Interviewer: The target is the bacterial ribonuclease VapC: MSEGFVADSSVGVAWAVPAQASAAADELLDRMAAGTPLVVPALWPFEVANSLLVLLRRKKLLAAERDRAIAALARLPLVVDDDGPRLALGTISELAAEHGLSVYDATYLELAVRRKLPLASRDEALRKAAQRCHVKLLL

The starting binder is a nanobody: QVQLAESGGGLVQPGGSLRLSCSASGGILNAAYLGWYRQAPGKQRELVASILYFTRIVTNYADSVKGRFTISRDNVEKRVYLEMNNLKPEDTAVYYCNARYNGKNYWGQGTQVTVSS

Structure prediction before any mutation:
């Protein structure tokens, strides 16, 4: 069995919003179907929910489409990491400062480093920071 | 309490067919991930087939069963099925239903499938 992967909210949006779909994100669904755990910080549901709300407010997502995306994402077999709040004012803040990331992005990077898991993200700054930390990128 | 229950196992001749069924109680029917695993004596439990029922339906099969087994999900009857055709002696195992929901793995107690002359 695979040990898992970390994904940020950009990947969640790619899965749940057809206009955002990509082949790379779809391949991660294949890994999940094969039993690979999706590991996320507790922050992830808040970030993906906010992303959908932003799309709605910018008229890039209909209300019914948002409702369907939320319902679908709520069913995902997430493995939630609970250590982020404990690390937020220490290791995560230091990592954010070191790599020029938001604390929110650094939370994903810290999780991938600590659990020795690959990271999936469409965010270029986070992807570059992951490379500097020798975290394998799946996208 | 959330529970999974398998049925449909039995003794069958090589080349035969069986249909396994898994029923679920509680909130587990909302799980996107459902799978069938099997364990033969002296071997580790292995994935046989899985279905990720999400914004897209994604199925996955072990190489040893591709073309012979089909996983499906019936949301109306609240069941997951494994159609097993052209059964071989090496398919003999206990078959387990698995659901991954709310951060947890759920397993049934298993159903025995025996393929023998």
């Amino acid at each position: 069995m695979s040990e898992g992967f970390v994904a940020d909210s950009s990947v969640g949006v790619a899965w749940a919003v057809p206009a955002q779909a990509s082949a790379a994100a779809d391949e991660l669904l294949d890994r999940m179907a094969a039993g690979t755990p999706l590991v996320v910080p507790a922050l992830w549901p808040f970030e993906v929910a906010n992303s959908l709300l932003v799309l709605l407010r910018r008229k890039k997502l209909l209300a019914a489409e948002r409702d369907r995306a939320i319902a679908a994402l709520a069913r995902l077999p997430l493995v939630v990491d609970d250590d982020g709040p404990r690390l937020a004012l220490g290791t995560i803040s230091e990592l954010a400062a070191e790599h020029g990331l938001s604390v929110y992005d650094a939370t994903y990077l810290e999780l991938a480093v600590r659990r020795k898991l690959p990271l999936a993200s469409r965010d270029e700054a986070l992807r570059k920071a992951a490379q500097r930390c020798h975290v394998k990128l799946l996208l | 309490q959330v529970q999974l229950a398998e049925s449909g196992g039995g003794l069958v001749q090589p080349g035969g067919s069986l249909r396994l069924s898994c029923s679920a109680s509680g909130g587990i029917l909302n799980a996107a991930y459902l799978g069938w695993y099997r364990q033969a004596p002296g071997k580790q439990r292995e994935l046989v087939a899985s279905i990720l029922y999400f914004t897209r339906i994604v199925t996955n099969y072990a190489d040893s069963v591709k073309g012979r087994f089909t996983i499906s999900r019936d949301n109306v009857e609240k069941r997951v099925y494994l159609e097993m055709n052209n059964l071989k002696p090496e398919d003999t195992a206990v078959y387990y239903c698995n659901a991954r929901y709310n951060g947890k793995n759920y397993w049934g107690q298993g159903t025995q499938v025996t393929v023998s002359s």

Where do they meet?

Designer: On a mostly helical surface. Binder CDR2 covers target Trp15, Leu29, Ala33 and Leu73, beside acidic Asp26 and Asp30. CDR1 lies against target Arg75 and Pro77, and CDR3 touches target Gly35. Numbering is sequential along each chain, not by antibody convention. Every structure and binding outcome here is computed rather than measured.

Interviewer: Do p.Thr55Phe and p.Asn102Phe make this binder stickier?

Designer: Yes, predicted stickier, so this becomes the reference, the design that subsequent mutations build on. In CDR2, Phe55 trades a hydrogen bond to target Trp15's backbone for packing against Trp15, Ala16, Ala69 and Ala72. In CDR3, where Asn102 had no stable partner, Phe102 rests on target Leu78 and forms a backbone hydrogen bond with Leu76. Both rings plausibly bury nonpolar surface, though their contributions can't be separated.

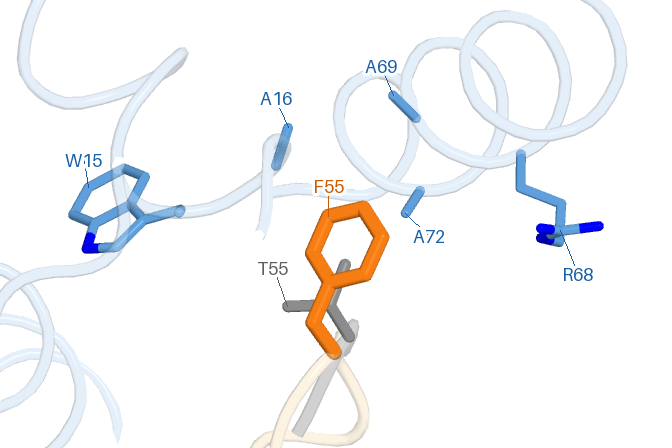
The p.Thr55Phe site, with the old side chain gray, the new one orange, and target residues including Trp15, Ala16 and Ala72 blue. Throughout, dashed lines are the polar contacts of just the one model drawn; the text goes by what most predictions agree on, which may be fewer bonds.

Interviewer: Can you tell me whether p.Arg100Met with p.Phe102Val damages the interface?

Designer: Yes, binding likely suffers, so the reference stays. Met100 touches target Pro77 but lacks arginine's hydrogen bond to the Gly35 backbone. Val102 loses the contacts with target Leu76 and Leu78, perhaps because it is too short to anchor CDR3.

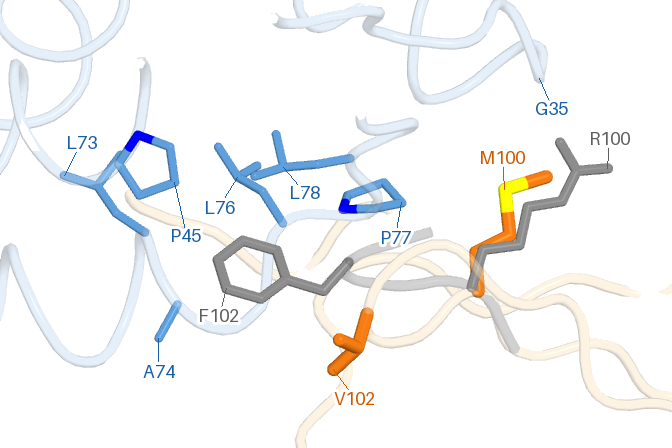
Mutations p.Arg100Met and p.Phe102Val, with target Gly35, Pro77 and Leu78.

Interviewer: What's the binding verdict on p.Tyr33Thr with p.Leu52Thr?

Designer: Unfavorable: much weaker predicted binding. In the reference, Tyr33 of CDR1 covers target Ala33, Gly35 and Pro77, while Leu52 of CDR2 covers target Leu29 and Ala33. The variant can't be placed reliably, so lost packing from two small, polar threonines is only an inference.

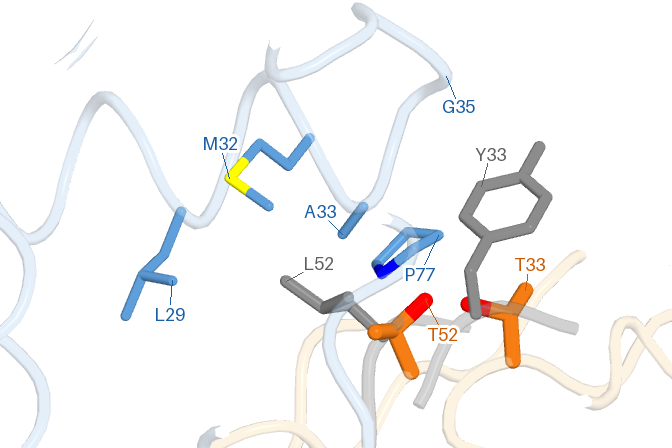
Mutations p.Tyr33Thr and p.Leu52Thr, with target Leu29, Ala33 and Pro77.

Interviewer: Relative to the reference, is the p.Tyr53Asn, p.Arg56Tyr variant tighter or looser?

Designer: Far looser, by prediction. Asn53 keeps the backbone hydrogen bond to target Arg75. Tyr56 lies against target Asp26 and Leu29, but gives up arginine's hydrogen bond to the Asp26 backbone and its salt bridge with Asp30. Removing CDR2's positive charge beside this acidic patch is a plausible cost.

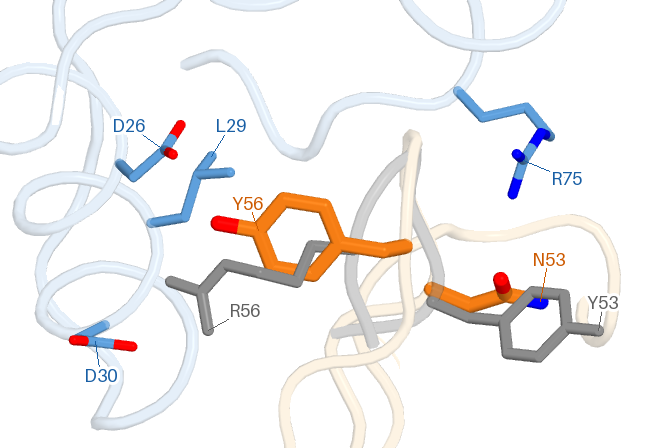
Mutations p.Tyr53Asn and p.Arg56Tyr, with target Asp26, Asp30 and Arg75.

Interviewer: Predict which way p.Tyr33Phe with p.Phe102Gly shifts affinity.

Designer: Downward; affinity likely drops. Phe33 keeps target Ala33 and Gly35 but loses Pro77. Gly102 has no lasting contact, and neighboring binder Gly103 loses its backbone hydrogen bond to target Leu78, suggesting that the Phe102 ring helps position this stretch of backbone.

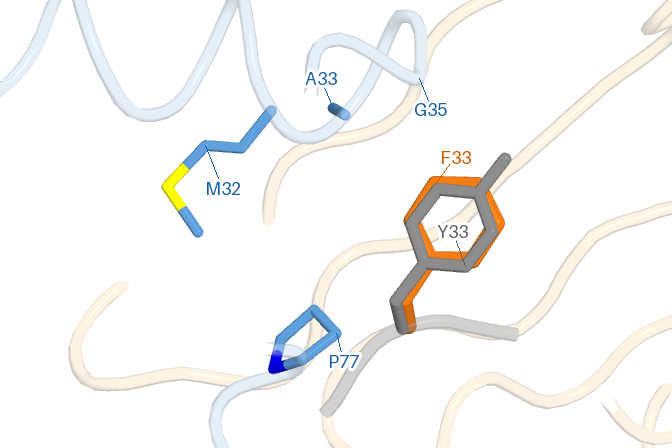
Mutation p.Tyr33Phe, with target Ala33, Gly35 and Pro77.

Interviewer: Do p.Ser50Asp and p.Phe102Tyr make it stickier?

Designer: No, predicted far less sticky, with no trustworthy binding geometry. In the reference, Ser50 of CDR2 hydrogen-bonds to target Ala33's backbone. Aspartate may bring an unpaired charge there, while Tyr102 adds a hydroxyl to the ring that sat on target Leu78. Either could be responsible.

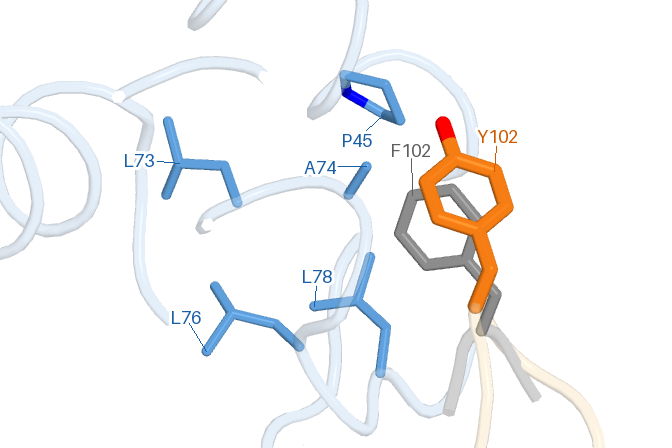
Mutation p.Phe102Tyr, with target Pro45, Leu76 and Leu78.

Interviewer: Does p.Arg100Leu with p.Phe102Gln damage the interface?

Designer: Yes, binding likely suffers badly. Leu100 meets target Pro77, but its side chain can't hydrogen-bond to Gly35. Polar Gln102 finds no stable partner, and CDR3's backbone bonds to target Leu76 and Leu78 both disappear, which probably loosens the loop.

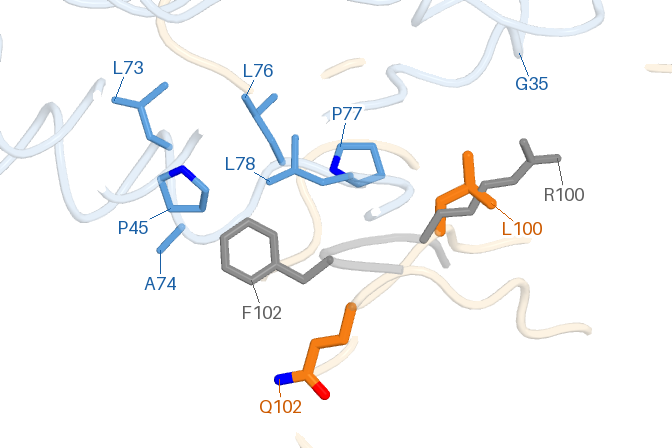
Mutations p.Arg100Leu and p.Phe102Gln, with target Gly35, Leu76 and Leu78.

Interviewer: What's the verdict on p.Phe54Tyr with p.Arg56His?

Designer: Unfavorable: weaker predicted binding. In CDR2, Tyr54 adds a hydrogen bond to target Trp15's backbone but loses Leu73. His56 merely rests against target Asp26, without the Asp30 salt bridge. As with Tyr56, a largely neutral ring seems a poor substitute for arginine.

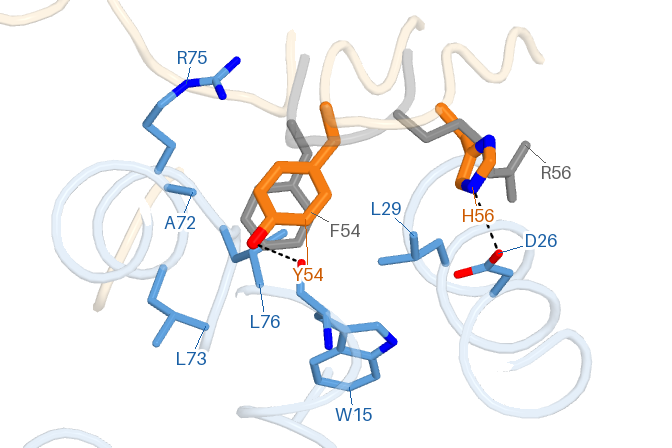
Mutations p.Phe54Tyr and p.Arg56His, with target Trp15, Asp26 and Leu73.

Interviewer: Is the p.Tyr33Phe, p.Leu52Ser variant tighter or looser?

Designer: Much looser in the prediction, and too uncertainly placed to read contacts. Phe33 still docked in an earlier round, so suspicion falls on serine, which offers little to cover target Leu29 and Ala33. This pair doesn't isolate it, though.

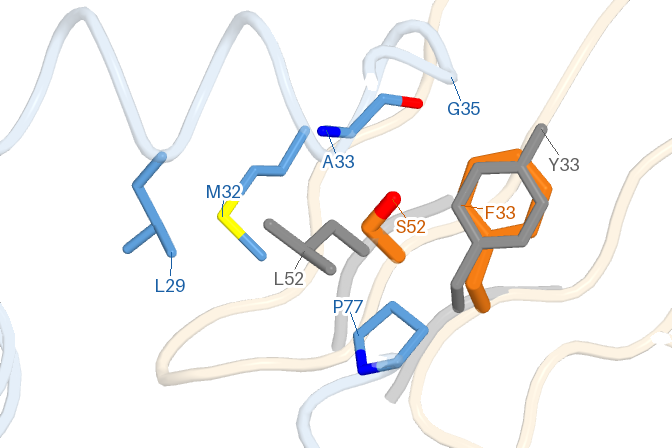
Mutations p.Tyr33Phe and p.Leu52Ser, with target Leu29, Ala33 and Pro77.

Interviewer: Which way do p.Asn30Phe and p.Gly103Ser shift affinity?

Designer: Neither direction; affinity is likely unchanged, and the reference stays. In CDR1, Asn30 had packing and a backbone hydrogen bond with target Arg75, which Phe30 only grazes. Ser103 just brushes target Leu78 and Val80, but binder Phe102 takes over the backbone bond to Leu78, possibly compensating.

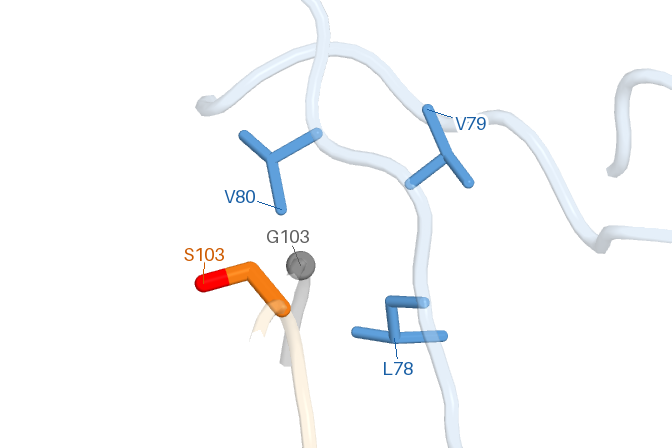
Mutation p.Gly103Ser, with target Leu78, Val79 and Val80.

Interviewer: Do p.Val58Asp and p.Phe102Asn make the binder stickier?

Designer: No, it is expected to be far less sticky, and no dependable complex emerges. Val58 of CDR2 sat against target Asp30 and Ala33, so aspartate may be repelled by a like charge. Asn102 also removes the ring that covered target Leu78.

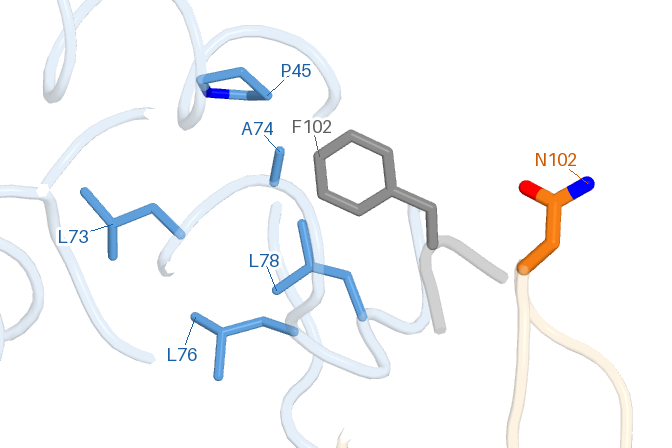
Mutation p.Phe102Asn, with target Pro45, Leu76 and Leu78.

Interviewer: Would p.Tyr33Thr with p.Phe54Gly damage the interface?

Designer: Yes, binding likely suffers severely. Phe54 nestled among target Trp15, Leu29, Ala72, Leu73 and Leu76, and Tyr33 covered target Ala33, Gly35 and Pro77. Removing both rings presumably strips away much of the nonpolar contact, though there is no credible placement to inspect.

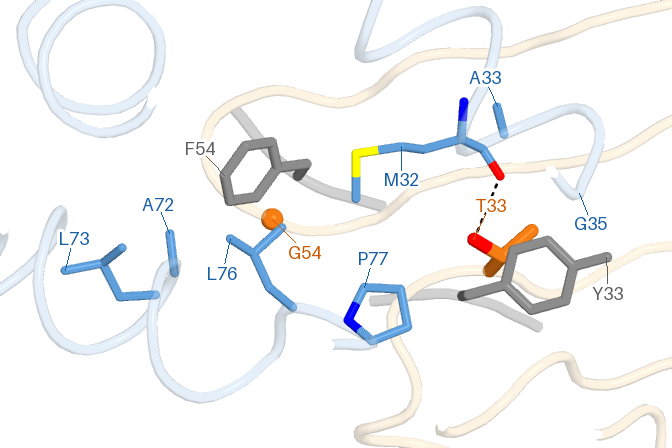
Mutations p.Tyr33Thr and p.Phe54Gly, with target Ala33, Leu73, Leu76 and Pro77.

Interviewer: What's the verdict on p.Ala32Gly with p.Val58Ile?

Designer: Favorable: stronger predicted binding, and both join the reference. In CDR1, Gly32 gives up packing against target Arg75 but keeps their backbone hydrogen bond. Ile58 retains target Ala33 and touches Leu29 instead of Asp30, arguably a better match for a hydrocarbon side chain. Binder Phe55 also gains target Arg68 and loses Trp15, so the cause isn't clear-cut.

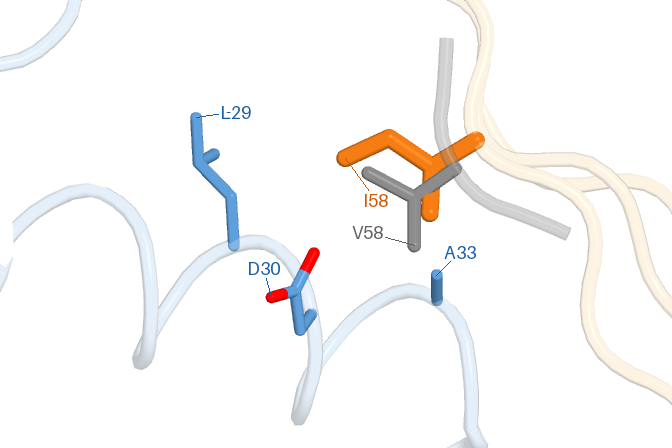
Mutation p.Val58Ile, with target Leu29, Asp30 and Ala33.

Interviewer: Against that reference, is the p.Tyr33Gly, p.Tyr101Gln variant tighter or looser?

Designer: Looser, as modelled. In CDR3, Gln101 settles against target Arg75, whereas Tyr101 only skimmed the surface. But Gly33 loses tyrosine's packing, binder Leu47 leaves target Ala34, and binder Arg100 loses its bond to target Gly35. The Tyr33 ring may support those surrounding contacts.

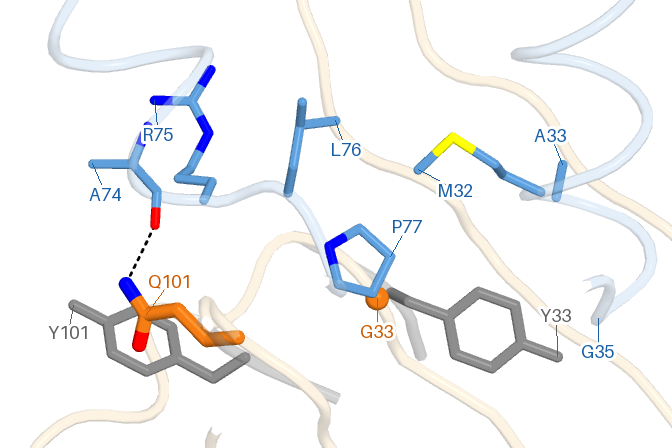
Mutations p.Tyr33Gly and p.Tyr101Gln, with target Gly35, Arg75 and Pro77.

Interviewer: Predict the affinity shift for p.Phe55Gly with p.Phe102Asn.

Designer: Downward; affinity likely drops. Phe55 covered target Ala16, Arg68, Ala69 and Ala72, and Phe102 covered target Pro45, Leu78 and Val80. Neither replacement holds a contact, which fits the idea that these patches reward large nonpolar side chains.

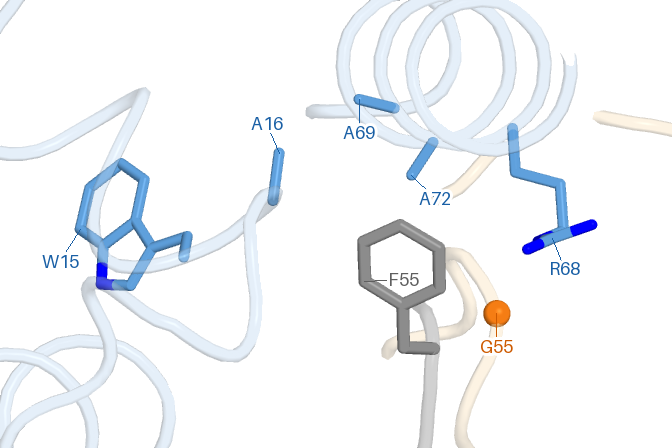
Mutation p.Phe55Gly, with target Ala16, Arg68, Ala69 and Ala72.

Interviewer: Do p.Phe54Val and p.Tyr101Lys make it stickier?

Designer: Yes, predicted stickier, and both enter the reference. Val54 keeps target Ala72 and Leu76 and adds Arg75, while leaving Trp15, Leu29 and Leu73. Binder Phe55 picks up Trp15 and Leu73, so a smaller neighbor may give it room. Lys101 replaces tyrosine's glancing contacts with packing against target Arg75; since both are positive, that contact doesn't readily explain the gain. Neither mutation can take sole credit.

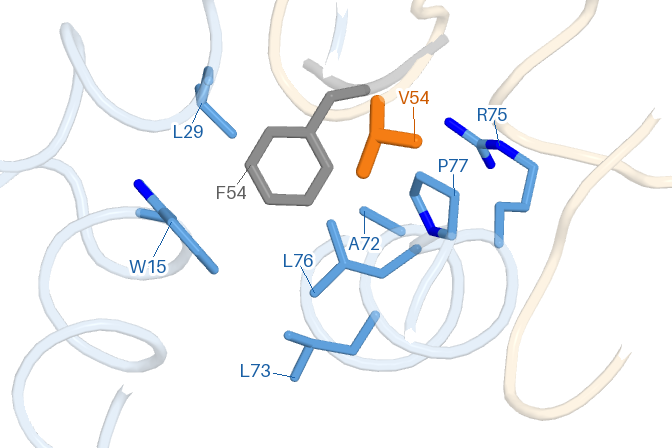
Mutation p.Phe54Val, with target Trp15, Ala72, Arg75 and Leu76.

Interviewer: Does p.Tyr33Trp with p.Leu52Tyr damage the interface?

Designer: Yes, binding likely suffers greatly, so the reference stays. Both positions keep their partners, with Trp33 adding target Ala34 and Tyr52 adding target Met32. However, binder framework residues Leu47 and Asn60 stop packing against Ala34, and binder Ile58 leaves target Leu29. The larger rings may crowd the interface, but the contacts alone don't explain so large a drop.

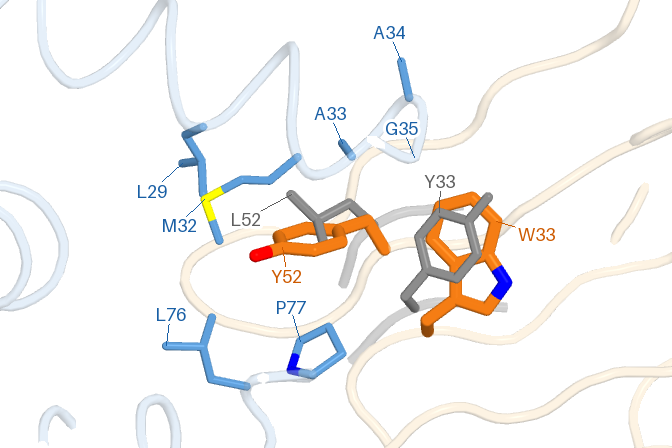
Mutations p.Tyr33Trp and p.Leu52Tyr, with target Leu29, Met32, Ala33 and Ala34.

Interviewer: Which design comes out best overall?

Designer: The one carrying p.Ala32Gly, p.Phe54Val, p.Thr55Phe, p.Val58Ile, p.Tyr101Lys and p.Asn102Phe. It is predicted to bind far better than the start, with a confidently modelled interface. Its sequence is: QVQLAESGGGLVQPGGSLRLSCSASGGILNAGYLGWYRQAPGKQRELVASILYVFRIITNYADSVKGRFTISRDNVEKRVYLEMNNLKPEDTAVYYCNARKFGKNYWGQGTQVTVSS

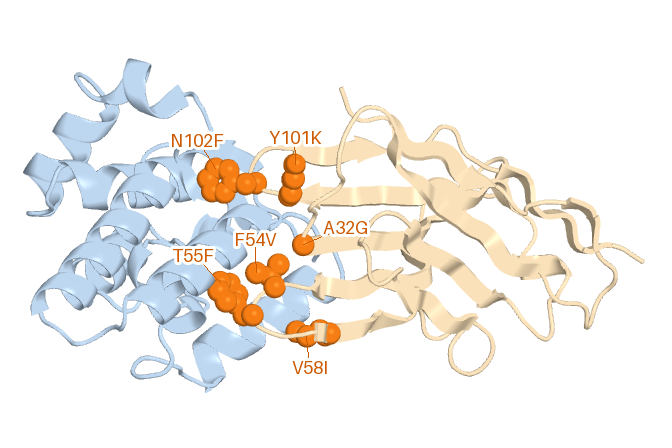
The whole final complex, with the target pale blue, the binder pale orange, and side chains that differ from the start as orange spheres.

Interviewer: So what does this target want from a binder?

Designer: The predictions favor two nonpolar anchors. Binder Phe55 covers target Trp15, Ala16, Leu29, Ala72, Leu73 and Leu76, with a smaller valine beside it at 54. Binder Phe102 covers target Trp44, Pro45, Ala74, Leu78 and Val80, while the CDR3 backbone bonds to target Leu76 and Leu78.

Around target Ala33, they favor binder Tyr33, Leu52 and Ile58, a snug layer of aromatic and aliphatic side chains. They also favor keeping the binder's polar links: Ser50 to the Ala33 backbone, Arg100 to target Gly35, and Arg56 to target Asp26 and Asp30.

They disfavor small residues or bulkier rings at binder 33 and 52, aspartate at 50 or 58, and replacing Arg56, Arg100 or Phe102. Since every round pairs two mutations, each single-position preference remains an inference.